An arginine-bearing strand as a nanobody docking site

An arginine on a β-strand is the landmark of this site on the halobacterial output domain-containing protein of Halococcoides cellulosivorans. Valines precede it on the strand, and a helix lies nearby. The binder is a nanobody, and both chains are numbered sequentially, without an antibody numbering scheme. Every structure and outcome here is a computed prediction, with no affinity measurement behind it.

Target: MAPSTAVVETVAYATDRDPTTLDPLYEAIDPDALDRLIRSSADRSAEAVVRFSYLDCTITVRADGTVVVDR

Starting nanobody: EVQLQASGGGLVQAGGSLRLSCAASGRTISRYVFAWFRQAPGKEREFVTAINGSTGSTSYTDSVKGRFTISRDNAKNTVYLEMNSLKPEDTAVYYCATLMLAKGAIVFLSGAYDYWGQGTQVTVSS

In silico complex, binder last:
Amino acid sequence: MAPSTAVVETVAYATDRDPTTLDPLYEAIDPDALDRLIRSSADRSAEAVVRFSYLDCTITVRADGTVVVDR
Amino acid sequence: EVQLQASGGGLVQAGGSLRLSCAASGRTISRYVFAWFRQAPGKEREFVTAINGSTGSTSYTDSVKGRFTISRDNAKNTVYLEMNSLKPEDTAVYYCATLMLAKGAIVFLSGAYDYWGQGTQVTVSS
């Protein structure tokens, strides 16, 4: 699963919403750039790579592809 | 292509202050994330702070919170690091780095940055 897709699905779950009803991710971060950034960071560590805001949540994506949502 | 020039390092006594500058050329900084990393002798390069050039969002490593301030001047295409209450453990070569990314993001991993300036030495004596 691409990191950009994982972000949308994780936020949808965290906010109890249908993923198709969320505002587009590209308004917060370029999904293709996010995917390339995480792919190039493939050291499989739990270290944070990027943090950004999406739908009033703070999103952290780790080098292993893990998405953390903090409201 | 972006070229970065870091300057402002020097020798200072503990408790003192320094201001580092990172001047960018080739592209405007408003579409870029900028970070300062530092590397002490025999240690790995570590994240210090970053600023998103478009939104001004910032992040700081815990050991510098409240003492260091990152800022930007888009008109001068320059990022600054104000370092106050300096400690001997702040001694390191400081590097600025950047990458083009979507607005609002902060990037922590050094390997993710595309462009690096030459370092500037900061030495804090006791």
């Amino acid at each position: 699963m691409a990191p950009s897709t994982a972000v949308v699905e994780t936020v949808a779950y965290a906010t109890d919403r249908d993923p198709t009803t969320l505002d587009p991710l590209y308004e917060a971060i370029d999904p293709d750039a996010l995917d390339r950034l995480i792919r190039s960071s493939a050291d499989r560590s739990a270290e944070a790579v990027v943090r950004f805001s999406y739908l009033d949540c703070t999103i952290t994506v780790r080098a292993d592809g893990t998405v953390v949502v903090d409201r | 292509e972006v070229q970065l020039q870091a300057s402002g390092g020097g020798l200072v006594q503990a408790g003192g202050s320094l201001r580092l500058s990172c001047a960018a050329s080739g592209r405007t900084i408003s579409r870029y994330v900028f970070a300062w990393f530092r590397q002490a002798p025999g240690k790995e390069r570590e994240f210090v702070t970053a600023i998103n050039g478009s939104t001004g969002s910032t992040s700081y490593t815990d050991s510098v919170k409240g003492r260091f301030t990152i800022s930007r001047d888009n008109a001068k295409n320059t990022v600054y690091l104000e370092m106050n209450s300096l400690k001997p453990e702040d001694t390191a070569v400081y590097y600025c780095a950047t990458l083009m990314l979507a607005k609002g993001a902060i990037v922590f991993l050094s390997g993710a940055y595309d462009y690096w300036g030459q370092g500037t030495q900061v030495t804090v004596s006791s």

In the starting model, the target's arginine, R51, forms a hydrogen bond with S59 in the binder's CDR2 loop. CDR3 supplies the other main contacts. Its I106 and F108 make backbone hydrogen bonds with target R51 and V49, respectively, and F108 rests against target A48, V50 and R51. Binder V107 meets target V50, L109 meets target S41 and V49, A112 meets target L37, and K103 meets target E27. All substitutions are in the binder, and each mutant is built from and compared with the current lead, the best design so far.

1. The model suggests that S59L+A105L leaves affinity for the target far lower than before. Leucine cannot supply the side-chain hydrogen bond from S59 to target R51, and it may crowd the space where A105 grazes target I29, V50, R51 and F52. No reliable complex emerges, and either substitution could be responsible.

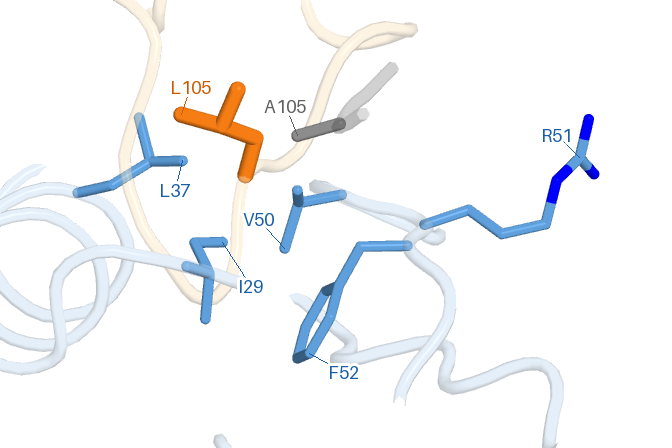
A105L is overlaid on the lead's pose near target I29, V50, R51 and F52, with the old side chain gray, the new one orange and target residues blue. Only one of the repeated predictions is pictured each time, with dashes for its possible hydrogen bonds; the text follows the consensus of the predictions, so the two can differ.

2. For the L109Y mutant, predicted binding persists essentially unchanged. Tyrosine lies against target S41 and V49 just as leucine does, suggesting room for a ring but little benefit from one. The current lead keeps L109.

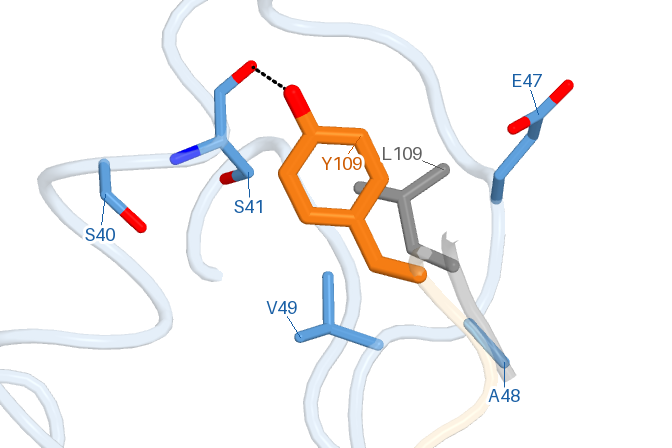
L109Y is shown beside target S40, S41, E47, A48 and V49.

3. L101Y+K103I is predicted to be strongly unfavorable for binding. In CDR3, L101 brushes target A33, L37 and V50, while K103 lies against target E27. Tyrosine may be too bulky, and isoleucine removes a positive charge beside an acid, but the mutant's placement is too uncertain to check either idea.

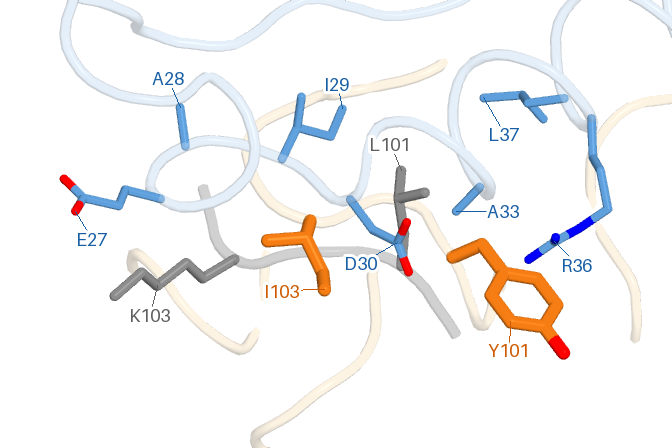
L101Y+K103I is overlaid on the lead's pose near target E27, I29, A33 and L37.

4. When introduced into this binder, T58D+A105E+I106Q severely impairs modelled binding. T58 in CDR2 only skims target R51, whereas I106 bonds to its backbone, as glutamine could in principle. The mutant has no dependable docking geometry, perhaps because E105 brings charge close to the nonpolar target residues I29, V50 and F52.

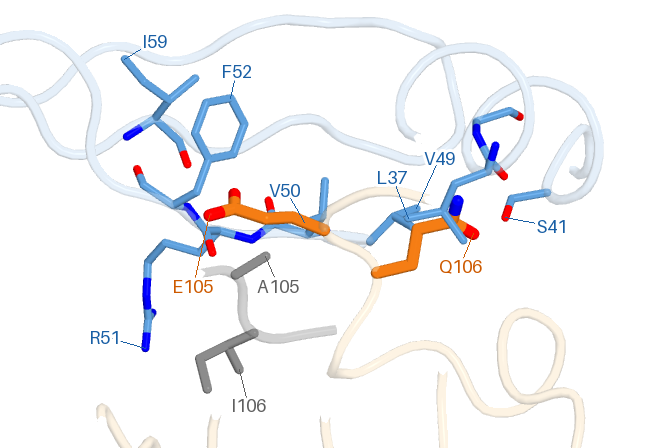
A105E and I106Q are overlaid on the lead's pose near target L37, V49, V50, R51 and F52.

5. The G104F mutant should, by prediction, bind the target much less tightly than the current lead. G104 in CDR3 has only marginal contact with target R51, and with phenylalanine there the binder finds no clear position. Glycine may permit a loop conformation that larger residues resist.

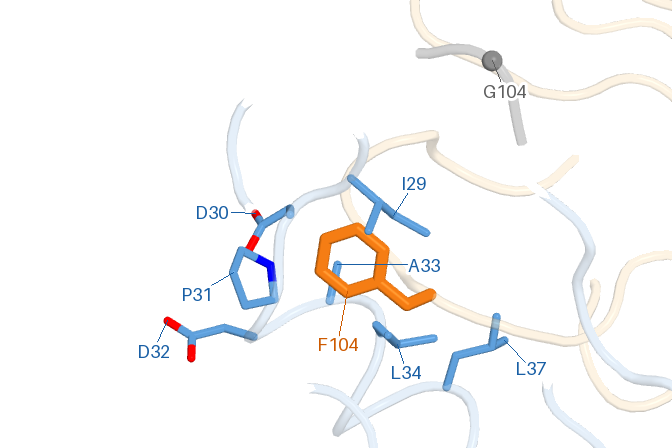
G104F is overlaid on the lead's pose near target I29, D30, A33 and L37.

6. Bottom line on G104K+I106E+L109S: much poorer predicted binding. The loop loses its glycine, gains an acid where it pairs with target R51, and gives up leucine's bulk against target S41 and V49. No trustworthy complex results, and the three effects cannot be separated.

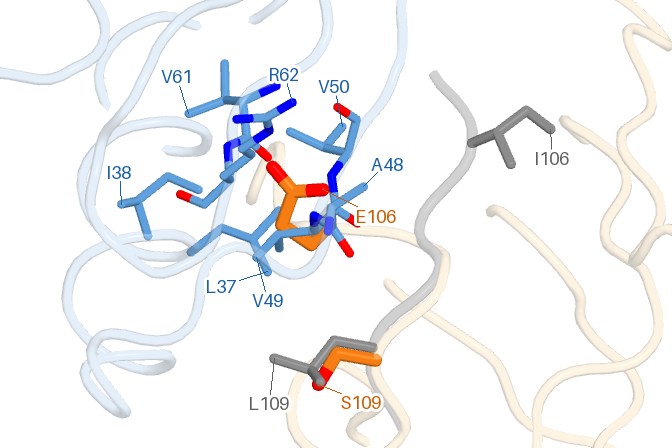
I106E and L109S are overlaid on the lead's pose near target L37, A48, V49 and V50.

7. The model suggests that S59A+K103P+F108L lowers affinity sharply. Alanine lacks the hydroxyl that S59 offers target R51, proline constrains the loop near target E27, and leucine replaces the ring lying along target A48, V50 and R51. Any of these could explain why the mutant docks without confidence.

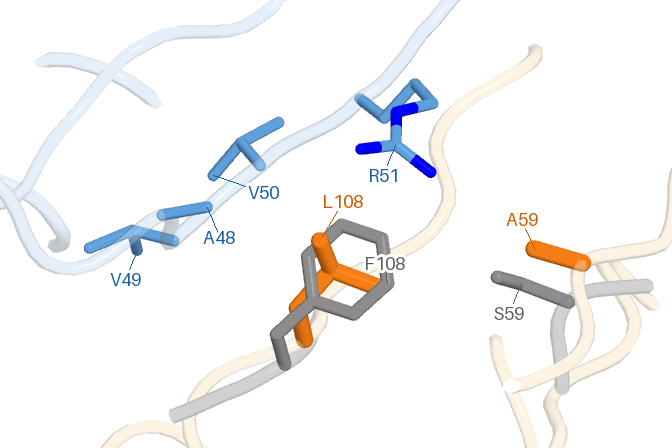
S59A and F108L are shown with target A48, V49, V50 and R51.

8. For the F108L+L109Y mutant, computed binding deteriorates greatly, and no convincing arrangement replaces the old strand contacts. Because L109Y alone is about neutral, suspicion falls on F108L, although the pair might interfere with each other. A flat ring probably covers the target's A48 to R51 stretch better than a branched chain.

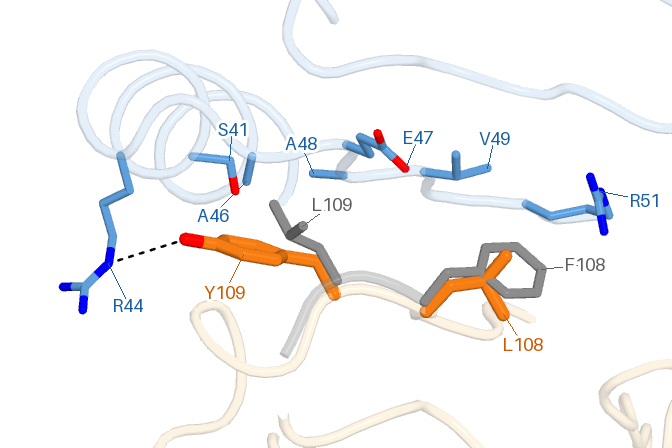
F108L+L109Y is shown with target S41, A48, V49 and R51.

9. N52S+L101M is predicted to be favorable for binding. Position 52 in CDR2 has no lasting target contact before or after. Where L101 only brushes the target, M101 settles against its I29 and A33, and binder V107 gains contact with target L37. Flexible methionine may fit this nonpolar patch, but an indirect effect of N52S is also possible. Both substitutions are carried forward.

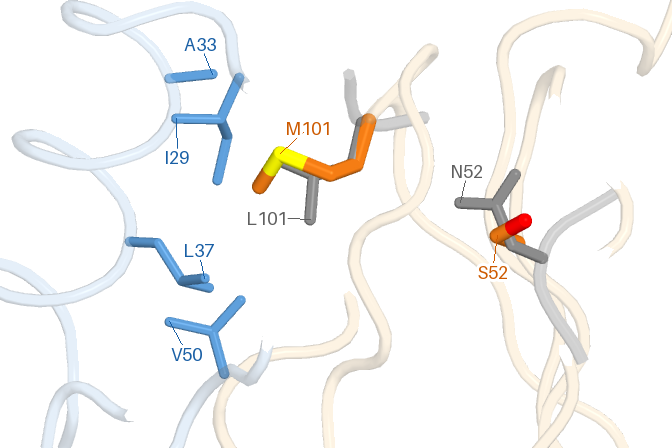
N52S+L101M is shown with target I29, A33, L37 and V50.

10. When introduced into this binder, R31N+K103G+L109Q improves predicted binding. Position 31 in CDR1 makes no stable target contact either way, and Q109 keeps leucine's contact with target V49. Glycine gives up the contact K103 now makes with target A28, and binder A112 eases away from target L37. These contacts do not explain the gain, though glycine may relax the loop. This mutant becomes the current lead.

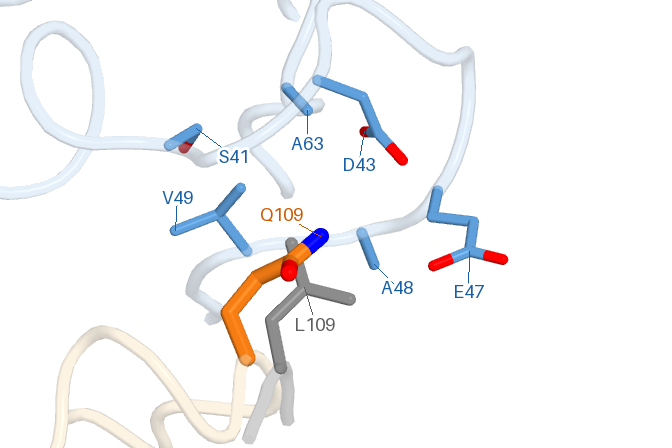
L109Q is shown with target S41, E47, V49 and A63.

11. The S59R+A105D+A112G mutant is expected to bind much less tightly than the current lead. Arginine replaces a hydrogen-bonding partner of target R51 with a like charge, aspartate sits where alanine grazes a largely nonpolar patch, and glycine removes a methyl group near target L37. All are plausible costs, but the model yields no secure complex to distinguish them.

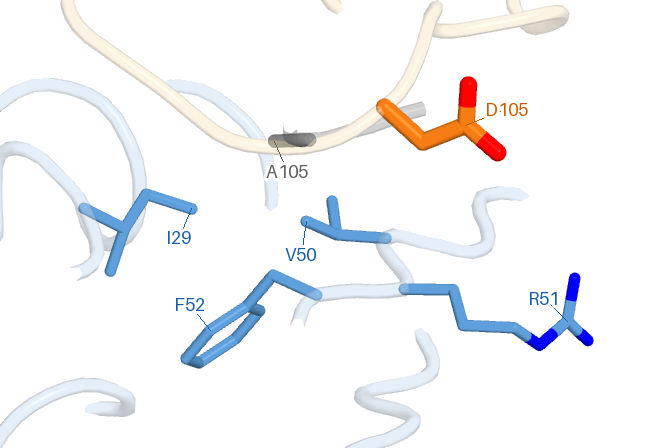
A105D is shown with target I29, V50, R51 and F52.

12. Bottom line on V107I+F108L+A112L: far poorer modelled binding. I107 keeps target L37 and adds V50, while L112 presses on L37 where alanine hardly reaches it. L108 retains the backbone bond to target V49 but loses contact with V50. Added hydrophobic bulk does not rescue a design bearing F108L, and might itself strain the fit.

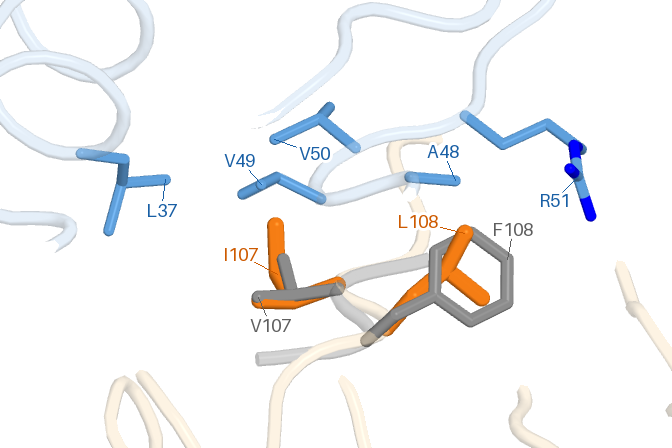
V107I and F108L are shown with target L37, A48, V49, V50 and R51.

13. The model suggests that A105D+F108M+A112P leaves affinity much lower than before, with no well-defined docking. Charge again replaces the small A105, the ring along the target strand disappears, and proline restricts the backbone near target L37. The result resembles earlier losses involving binder positions 105 and 108 without isolating either.

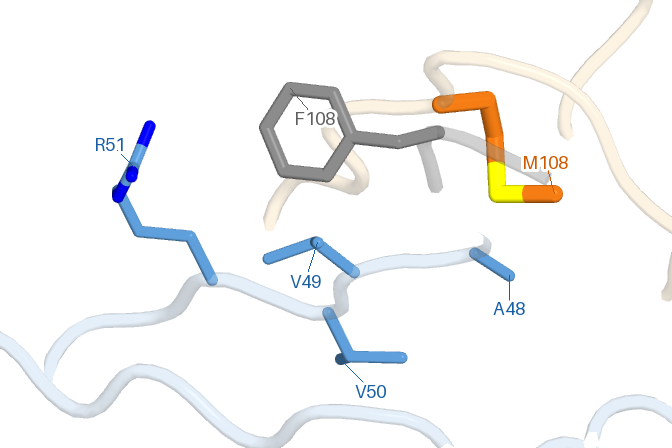
F108M is shown with target A48, V49, V50 and R51.

14. For the G104K mutant, predicted binding deteriorates steeply. Lysine makes only glancing contact with target A28 and R51, much as glycine does with R51, so contacts do not account for the loss. Since phenylalanine is also costly here, the likely requirement is glycine's small size or backbone freedom.

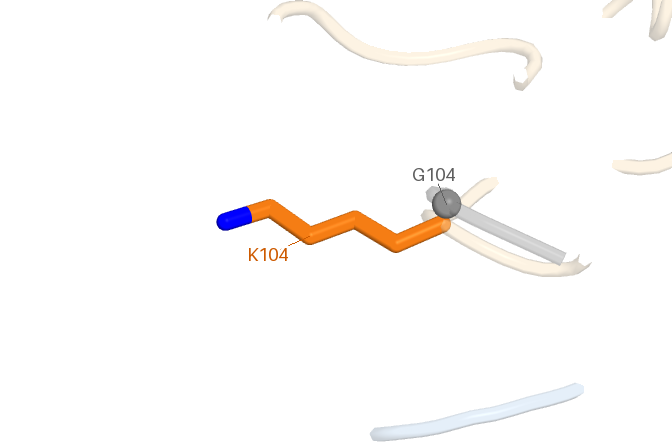
G104K is shown with no target residue close enough to draw.

15. M101L is computed to be favorable for binding. Methionine, by now resting against target I29 and L37, gives way to the original leucine, which only brushes target I29, A33 and L37. Lighter contact does not explain the gain, although leucine has less flexibility to lose on binding. The improvement in mutant 9 may therefore come from N52S, or the preference may have shifted with the later substitutions. L101 is carried forward.

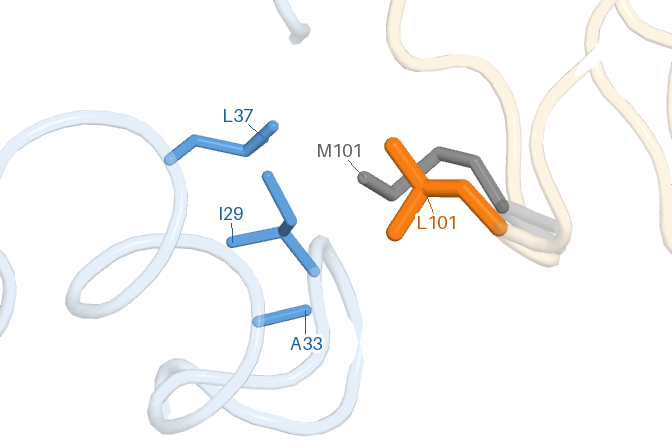
M101L is shown with target I29, A33 and L37.

16. When introduced into this binder, S57T+M100F+Q109L improves modelled binding. Neither position 57 in CDR2 nor position 100 in CDR3 holds a steady target contact, before or after. Leucine stays against target V49 but forfeits the hydrogen bond that Q109 makes to target S41 in the current lead. A better nonpolar match or indirect support of the loops could be responsible, and all three substitutions are kept.

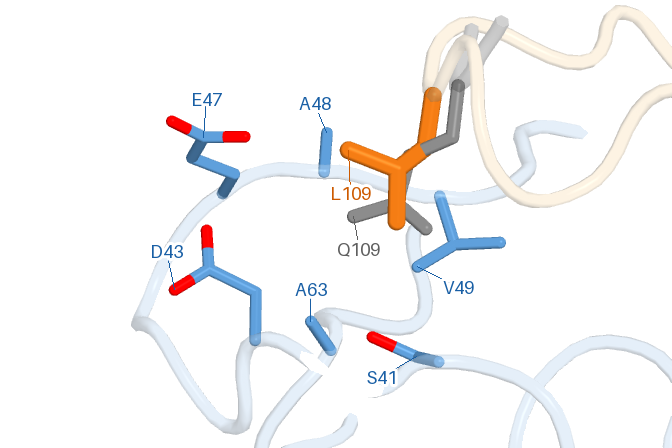
Q109L is shown with target S41, E47, V49 and A63.

Mutant 16 is the best design overall, with predicted binding far better than that of the starting nanobody.

Final nanobody: EVQLQASGGGLVQAGGSLRLSCAASGRTISNYVFAWFRQAPGKEREFVTAISGSTGTTSYTDSVKGRFTISRDNAKNTVYLEMNSLKPEDTAVYYCATLFLAGGAIVFLSGAYDYWGQGTQVTVSS

Its net changes are R31N+N52S+S57T+M100F+K103G. None of these residues is a main contact in the confidently modelled interface, which suggests that they act through loop shape.

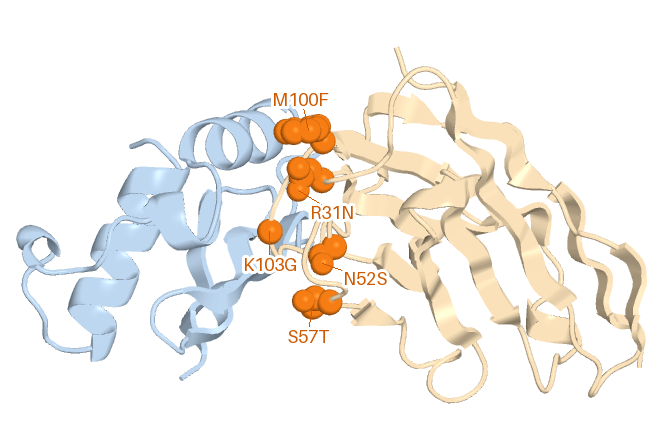
The final complex shows the target in pale blue and the binder in pale orange, with side chains that differ from the start as orange spheres.

For this target, the predictions favor a CDR3 that pairs with the strand, through backbone hydrogen bonds from binder I106 to target R51 and from binder F108 to target V49. Nonpolar side chains complete the interface: the F108 ring along target A48 to R51, L99 against target L37, and L109 against target V49. Binder position 109 is comparatively tolerant, accepting tyrosine and appearing as glutamine in improved designs. The predictions also favor keeping glycine at binder position 104 and, on evidence from combined substitutions only, a small uncharged residue at 105 and serine at 59. They disfavor large side chains at 104, acids or bulk at 105, and replacing the ring at 108 with leucine or methionine.